# Editing a nanobody against 4a-hydroxytetrahydrobiopterin dehydratase

The binder, a nanobody, covered a largely helical surface of 4a-hydroxytetrahydrobiopterin dehydratase from unclassified Chloroflexota, where a nonpolar patch lay between charged side chains. All structures and changes in binding were computed, not measured.

Target sequence: MQENKNNIINLRNFVDTYLDWKVISPVDQKFLPFHEQLIREYEFSSDKHTYEFAYAVLVLAEKHNHHPTLIAEWHKVTLVWSTHSQKTITELDIEMAKLSDEIYQKIINREF

Starting binder sequence: QVQLAETGGGLVQPGGARTLSCAASESIKRMLIIGWYRQAPGKPRELVAEILITGTELYGDSLKGRFTISRDNAANTVNLQMNNLAPEDTALYYCNAFLKVDGERYDYWGQGTQVTVSS

The two are predicted to dock like this:
Amino acid sequence: MQENKNNIINLRNFVDTYLDWKVISPVDQKFLPFHEQLIREYEFSSDKHTYEFAYAVLVLAEKHNHHPTLIAEWHKVTLVWSTHSQKTITELDIEMAKLSDEIYQKIINREF
Amino acid sequence: QVQLAETGGGLVQPGGARTLSCAASESIKRMLIIGWYRQAPGKPRELVAEILITGTELYGDSLKGRFTISRDNAANTVNLQMNNLAPEDTALYYCNAFLKVDGERYDYWGQGTQVTVSS
């Protein structure tokens, strides 16, 4: 049974590769669940792109039946991924983080 | 109940091109996600390309930029342009649509269209 060991290795590889994603600890946060979470902030040049990104992420979350904490602010979205039922970061969270980044790149690479 | 019908499959020579089309019985504008998966014998089904309701296009990791997905609103179809086909692209290609109605999740699949790239 190597599932937990593989998850730790996969998470380590992910954050070493995807430098904009950070792991946040329960002791560092007052307003988030008491377990480890992946967090990233995304910046935009327009309200349109900001709202499109937020909606696209939530659409994809519905397909995977796995939802983030999403905070939309003026020209900024913060995403937090974790698996509440397991109280940790799982391989699905890493997958959703990668897909979130792909959506972001597609949106910002279009002409304004 | 959404029905999806794939067309455009068949035999193609290596390096060739082919366009697959998926016709839907309901407006594709109502689909949260619509796209293409493929399955080669003995392998799991894998994502080829999909379009989110927002217009964002996502592609499977192994396609090397050779495939392009698009929507045709006039025909109510989702099309997959496949270029520079190789034997490893031989598979049954399925149209897939995902939507939610009254809080319920629905995944619809076509019957698939076979693409065979001769070696």

Numbering is sequential along each chain and follows no antibody scheme. At the start, the binder's CDR2 residues L52, I53, T54, T56 and L58 covered target Y55, A56, L60, E102, I103 and K106. CDR1 residue I33 rested on target V59, L60 and K63, while CDR3 residues N96, F98, K100 and R105 engaged target E62, K63 and N65. Each trial edited the best design so far, the incumbent, and was compared with it.

## Trial 1: I53Y and D107N

The predicted effect of I53Y and D107N on binding was a reduction. Binder I53 had rested against target Y55, and binder D107 had grazed target K63. The variant could not be placed reliably, so contacts offered no explanation, and neither edit could be singled out.

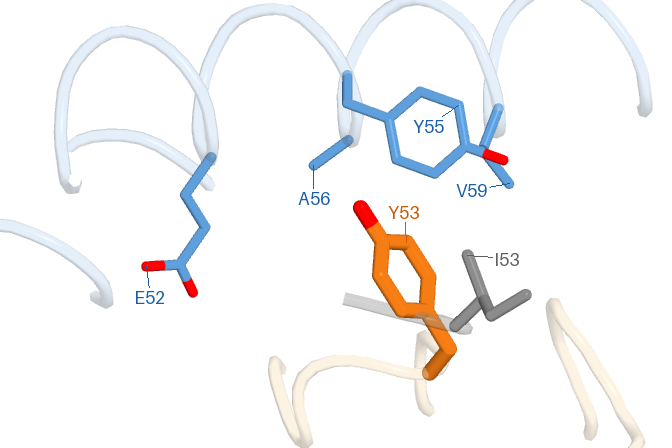
I53Y near target E52, Y55, A56 and V59, with the old side chain gray, the new one orange and target residues blue. These views use one predicted model apiece and draw its polar contacts as dashes; the discussion ignores those that don't recur across predictions.

## Trial 2: K29R

The K29R edit left predicted affinity about the same. Neither lysine nor arginine made lasting contact with the target from this CDR1 position, and the positive charge was conserved. The incumbent kept K29.

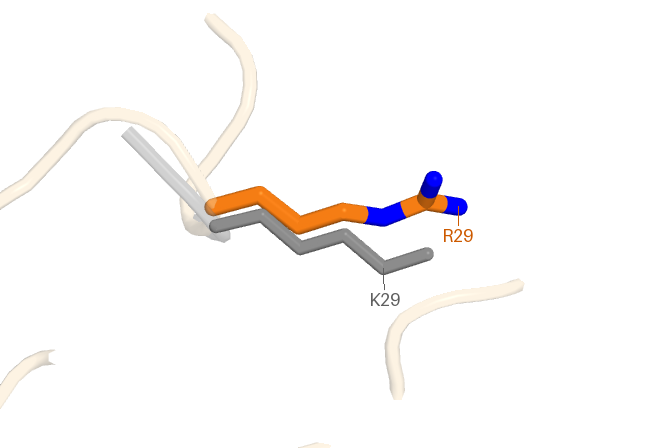
K29R, with no target residue close enough to draw.

## Trial 3: L58Y

In the L58Y variant, modelled recognition of the target was far poorer than in the incumbent. The leucine had nestled against target L60, E102 and I103, whereas the variant had no dependable placement. A larger, rigid ring with a polar hydroxyl may have fitted this mostly nonpolar site badly.

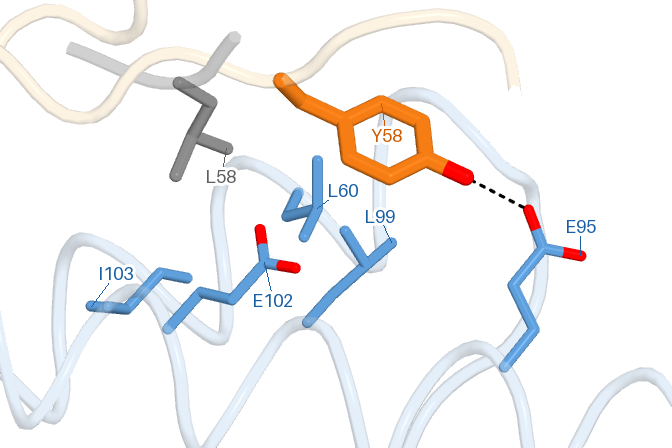
L58Y near target L60, L99, E102 and I103.

## Trial 4: E50T

According to the model, E50T likely diminished binding. The CDR2 glutamate had only brushed target L60, and threonine made no persistent contact. So small a difference did not explain the result, although losing a negative charge near target K63 may have mattered.

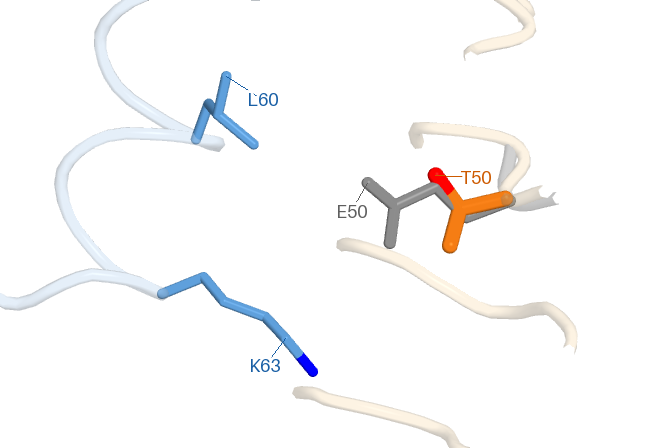
E50T near target L60 and K63.

## Trial 5: L32M

The L32M variant was predicted to be about as good a binder as the incumbent. Leucine had skimmed target Y55 and V59, while the longer, flexible methionine settled against target V59 and E62. Closer contact brought no evident benefit, and L32 stayed.

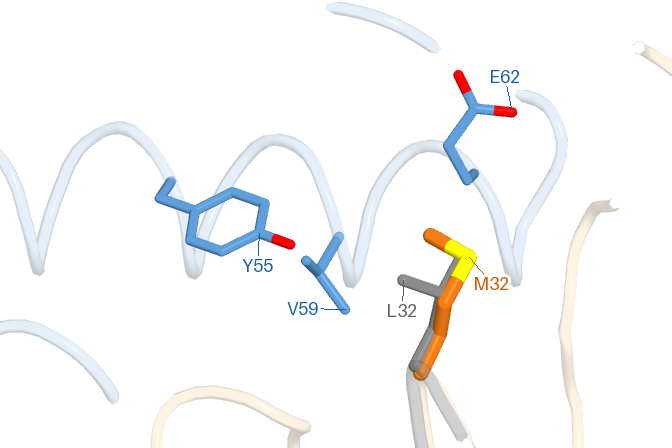
L32M near target Y55, V59 and E62.

## Trial 6: L32Q and L52M

With L32Q and L52M, the binder was predicted to hold the target less firmly. Glutamine kept only a light touch on target V59, while methionine extended position 52 from target A56 to V59, L60 and I103. Binder T56 gained a hydrogen bond to target R110, and binder D61 a salt bridge with target K98. However, binder L58 lost target L60 and binder R105 lost target N65, suggesting that the new contacts displaced useful ones.

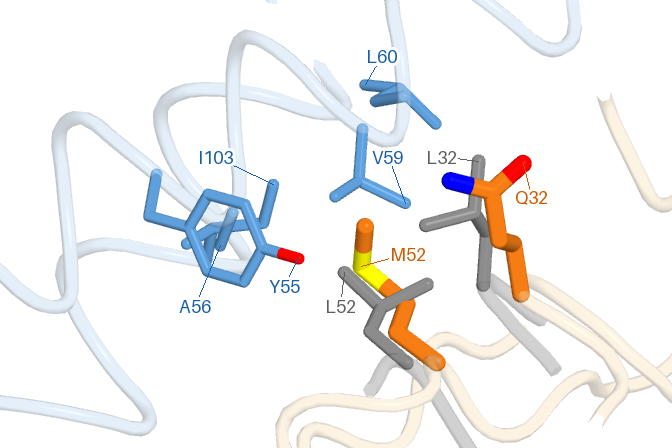
L52M and L32Q near target Y55, A56, V59, L60 and I103.

## Trial 7: N96W

The computed effect of N96W on binding was an improvement, and the variant became the incumbent. Asparagine had hydrogen-bonded to target K63, whereas tryptophan lay against it, and binder I33 lost contact with target L60. Lysine carries a long hydrocarbon stem beneath its charge, and covering it with a broad aromatic ring plausibly outweighed the lost bond.

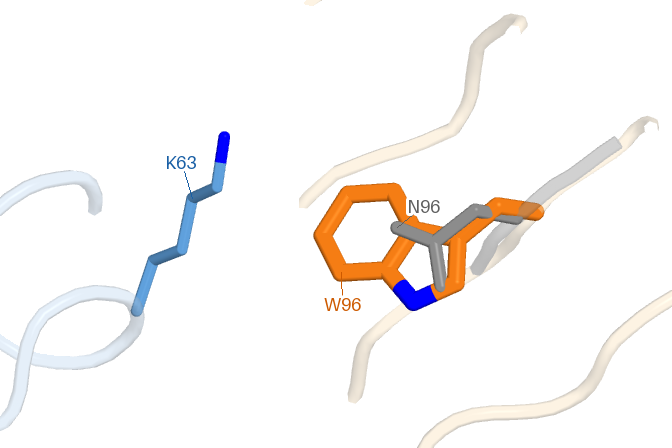
N96W beside target K63.

## Trial 8: L52F and F98N

Together, L52F and F98N decreased predicted affinity. Position 52, now against target A56 and V59, added L60 as phenylalanine, but asparagine at 98 gave up the ring's contacts with target E62 and K63. Binder R105 gained a salt bridge with target E62, while binder T56 and L58 lost target K106 and L60, respectively. Lost aromatic cover or crowding in CDR2 could each have contributed.

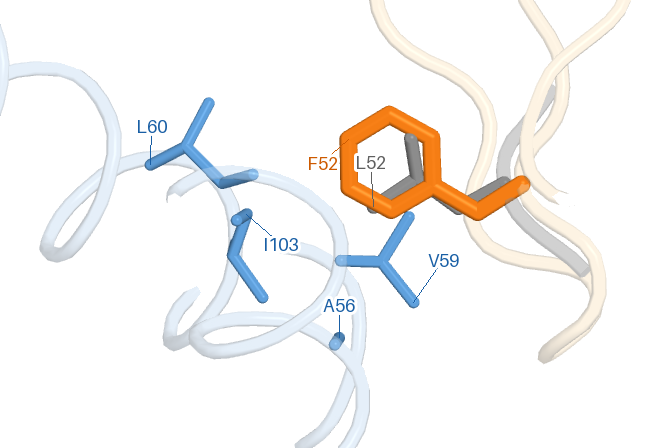
L52F near target A56, V59, L60 and I103.

## Trial 9: R105Y

In the R105Y variant, predicted recognition was far poorer than in the incumbent. Arginine had hydrogen-bonded to the backbone of target E62 and K63 and leaned on target N65. No reliable bound arrangement emerged with tyrosine, which probably could not replace arginine's flexible reach and multiple hydrogen-bond donors.

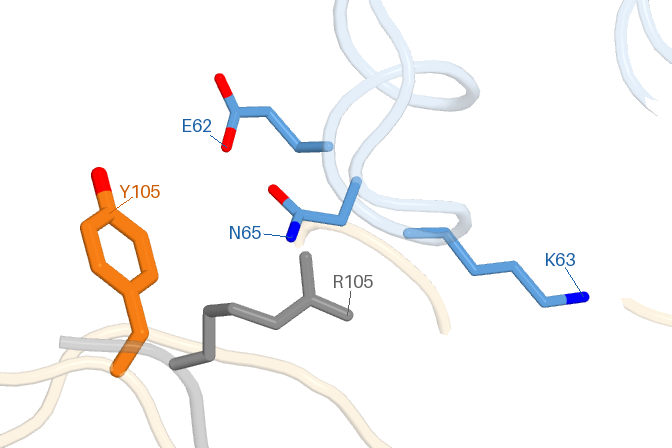
R105Y, laid onto the earlier design's pose, near target E62, K63 and N65.

## Trial 10: L32I and L52I

The model indicated that L32I with L52I likely diminished binding greatly. Position 32, which in this incumbent sat against target V59, slipped to a glancing contact, while position 52 added target L60 to A56 and V59. These modest shifts hardly explained so large a loss. Isoleucine branches closer to the backbone than leucine and may have strained either loop.

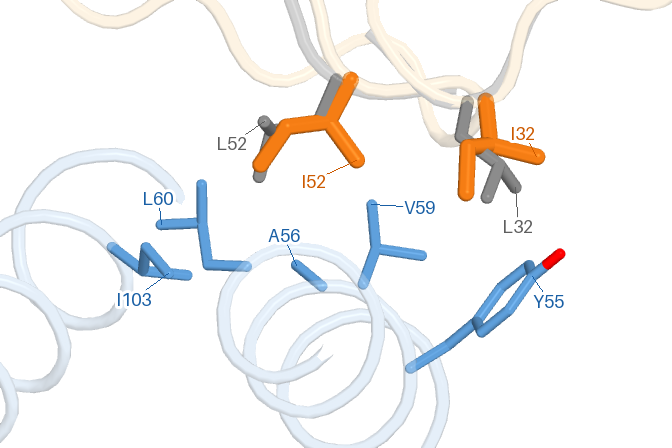
L52I and L32I near target Y55, A56, V59, L60 and I103.

## Trial 11: I33Y

The I33Y variant was computed to be a far worse binder than the incumbent. Tyrosine retained target V59 and K63 and added L60. Binder L32 gained target E62, while binder L58 lost target L60. The contacts gave no clear cause, though the ring may have been too bulky for this central position.

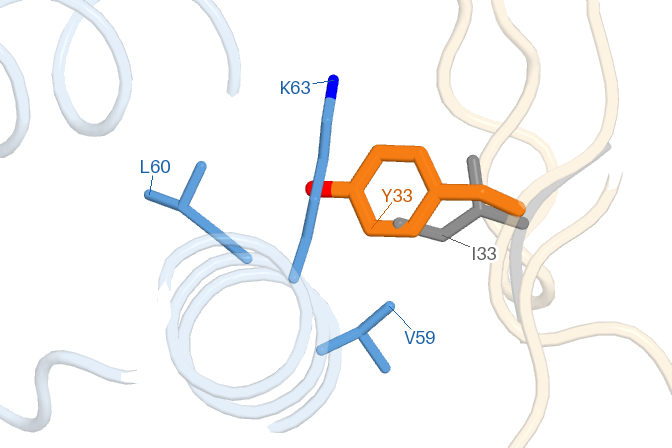
I33Y near target V59, L60 and K63.

## Trial 12: T54V and K100R

With T54V and K100R, the modelled binder held the target less firmly. Valine met target Y55 and A56 as threonine had. Arginine preserved the salt bridge with target E62 but not lysine's close packing against it. Binder R105 also gained a salt bridge with that glutamate, and binder L52 lost target V59. Looser packing may have outweighed the added charge pairing, but the edits were not tested separately.

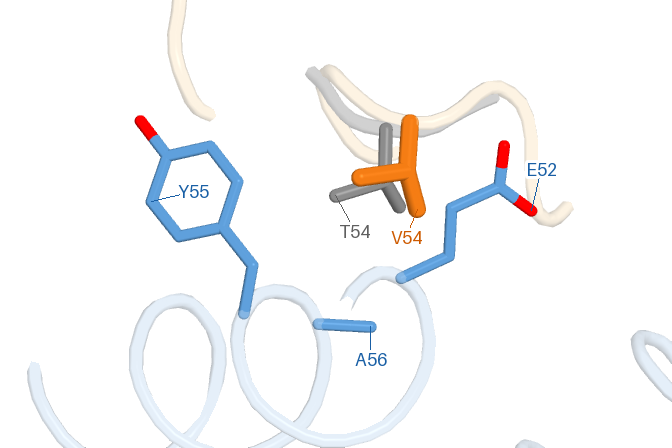
T54V near target E52, Y55 and A56.

## Trial 13: I33V and D107N

The predicted effect of I33V and D107N was roughly neutral, and neither was retained. Valine kept target K63 but lost V59, which binder I53 picked up, and binder L58 lost target L60. Position 107 had no lasting contact before or after, so its charge appeared dispensable here.

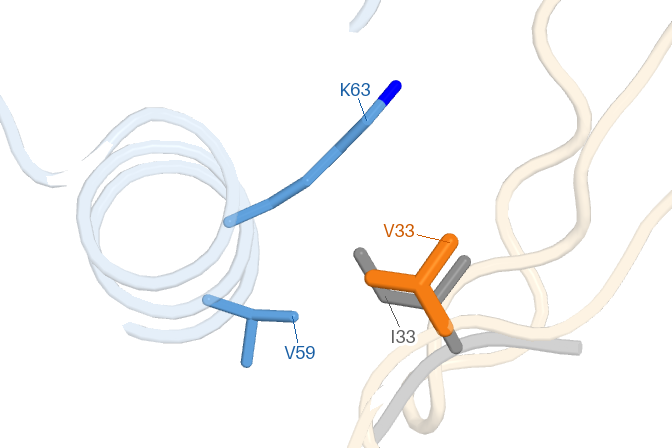
I33V near target V59 and K63.

## Trial 14: I33V

Alone, I33V did not appreciably alter predicted affinity, and the incumbent stood. Target V59 again passed from binder position 33 to I53, which may have compensated for the smaller side chain, and binder L58 again lost target L60. The match with trial 13 implied that D107N had done little there.

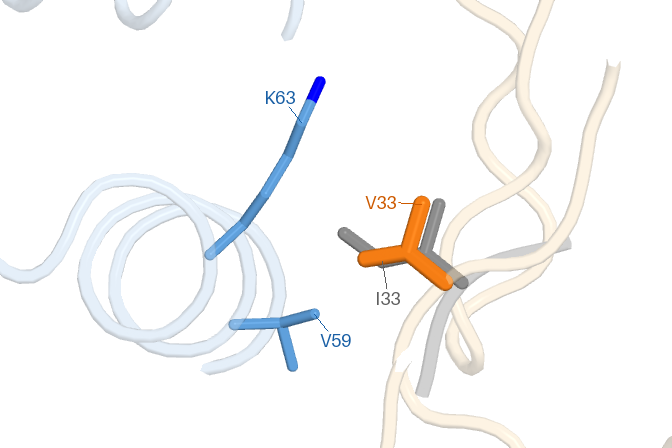
I33V beside target V59 and K63.

## Trial 15: T56I and V101R

In the variant with T56I and V101R, modelled recognition improved, and both edits entered the incumbent. Isoleucine kept threonine's contact with target K106 and added I107, while binder L52 gained target L60. Position 101 made no persistent contact as either residue. Better nonpolar packing at 56 was thus the more visible explanation, but neither edit was isolated.

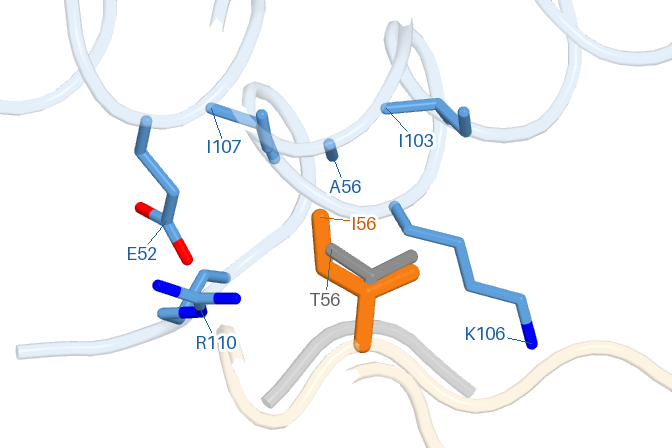
T56I near target A56, I103, K106, I107 and R110.

## Trial 16: W96N

By the model's account, the reversion W96N likely diminished binding. Asparagine recovered its hydrogen bond to target K63, and binder I33 and L58 gained target L60 and I103, respectively. However, target K63 lost the ring, a hydrogen bond with binder Y37 and a salt bridge with binder E50. Tryptophan, which stayed, may have both covered the lysine and positioned it for these partners.

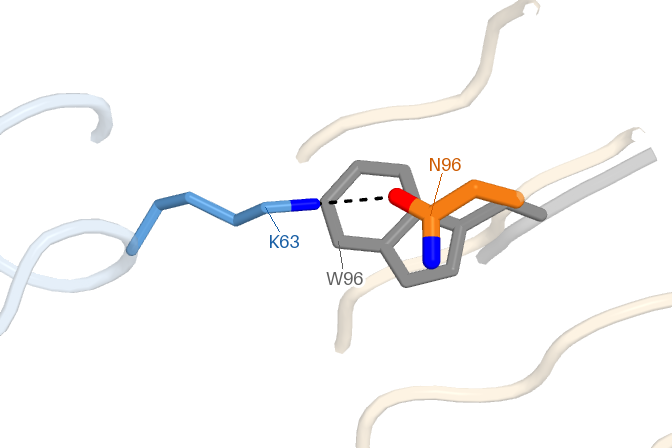
W96N beside target K63.

## Trial 17: I33L and L58N

The variant with I33L and L58N was a worse predicted binder than the incumbent. Position 33 still met target V59 and K63, and binder I56 gained target I103. Position 58 traded packing against target L60 and E102 for a hydrogen bond to target K106. That trade plausibly cost nonpolar burial, although a contribution from I33L could not be excluded.

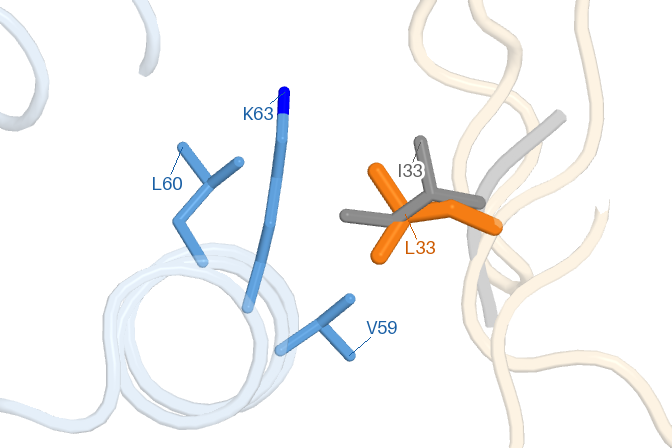
I33L near target V59, L60 and K63.

## Trial 18: I33V

With I33V, the binder was expected to hold the target about as firmly as the incumbent did. Valine once more kept target K63 and ceded target V59 to binder I53, while binder E50 gained packing against target K63. The smaller residue was tolerated in this background too, but was not adopted.

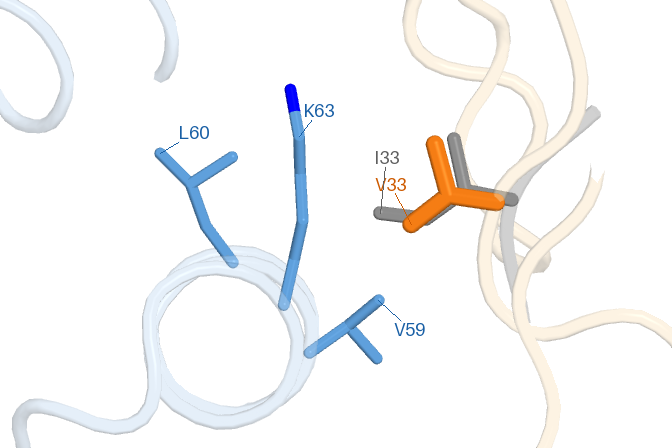
I33V near target V59, L60 and K63.

## Trial 19: K100Y and R105T

The computed effect of K100Y and R105T was a large reduction in binding. Lysine had formed a salt bridge with target E62, and arginine had bonded to the backbone of target E62 and K63 while touching N65. The variant could not be positioned with confidence. Removing both long, cationic side chains probably undid this polar attachment, consistent with trial 9, though each edit's share was unknown.

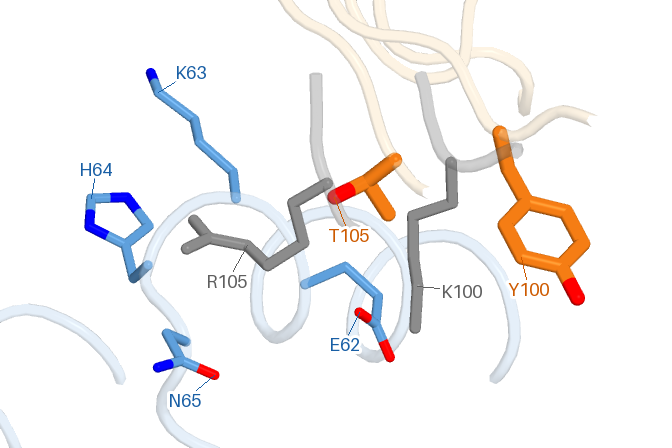
R105T and K100Y, laid onto the earlier design's pose, near target E62, K63, H64 and N65.

## The final design: T56I, N96W and V101R

The best design was the incumbent from trial 15. It was predicted to bind far better than the start, and its interface was modelled with moderate confidence.

Final binder sequence: QVQLAETGGGLVQPGGARTLSCAASESIKRMLIIGWYRQAPGKPRELVAEILITGIELYGDSLKGRFTISRDNAANTVNLQMNNLAPEDTALYYCWAFLKRDGERYDYWGQGTQVTVSS

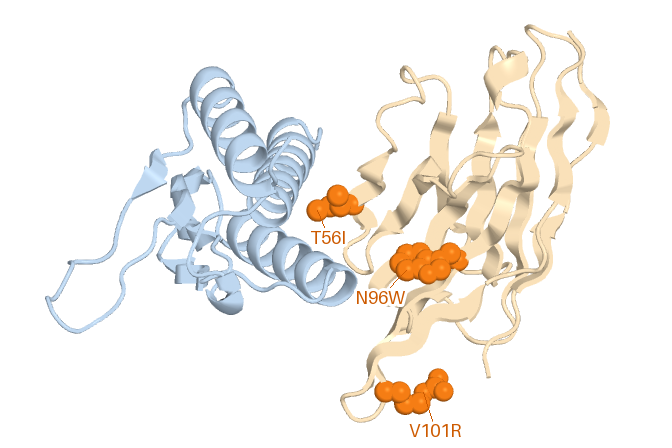
The final complex, with the target pale blue, the binder pale orange and the T56I, N96W and V101R side chains as orange spheres.

## What the predictions favored

On the polar side of the site, the predictions favored enclosing target K63 with binder I33 and the aromatic W96 and F98, while binder Y37 and E50 supplied a hydrogen bond and a countercharge. Tryptophan at 96 had the clearest support, having been tested in both directions. Target E62, N65 and the nearby backbone suited the long, positively charged binder residues K100 and R105.

Across target Y55, A56, V59, L60 and I107, the favored binder side chains were mostly medium-sized and aliphatic: leucine at 32, 52 and 58, isoleucine or valine at 33, and isoleucine at 53 beside T54. Methionine was tolerated at 32, and isoleucine at 56 was favored in company with R101.

The predictions argued against tyrosine at binder positions 33, 58 or 105 and threonine at 50. Replacements at 52, 53, 54, 98 and 100 also fared poorly, though they were tested only in pairs. Added contacts alone were a poor guide, since several variants reached new target residues yet were predicted to bind less well.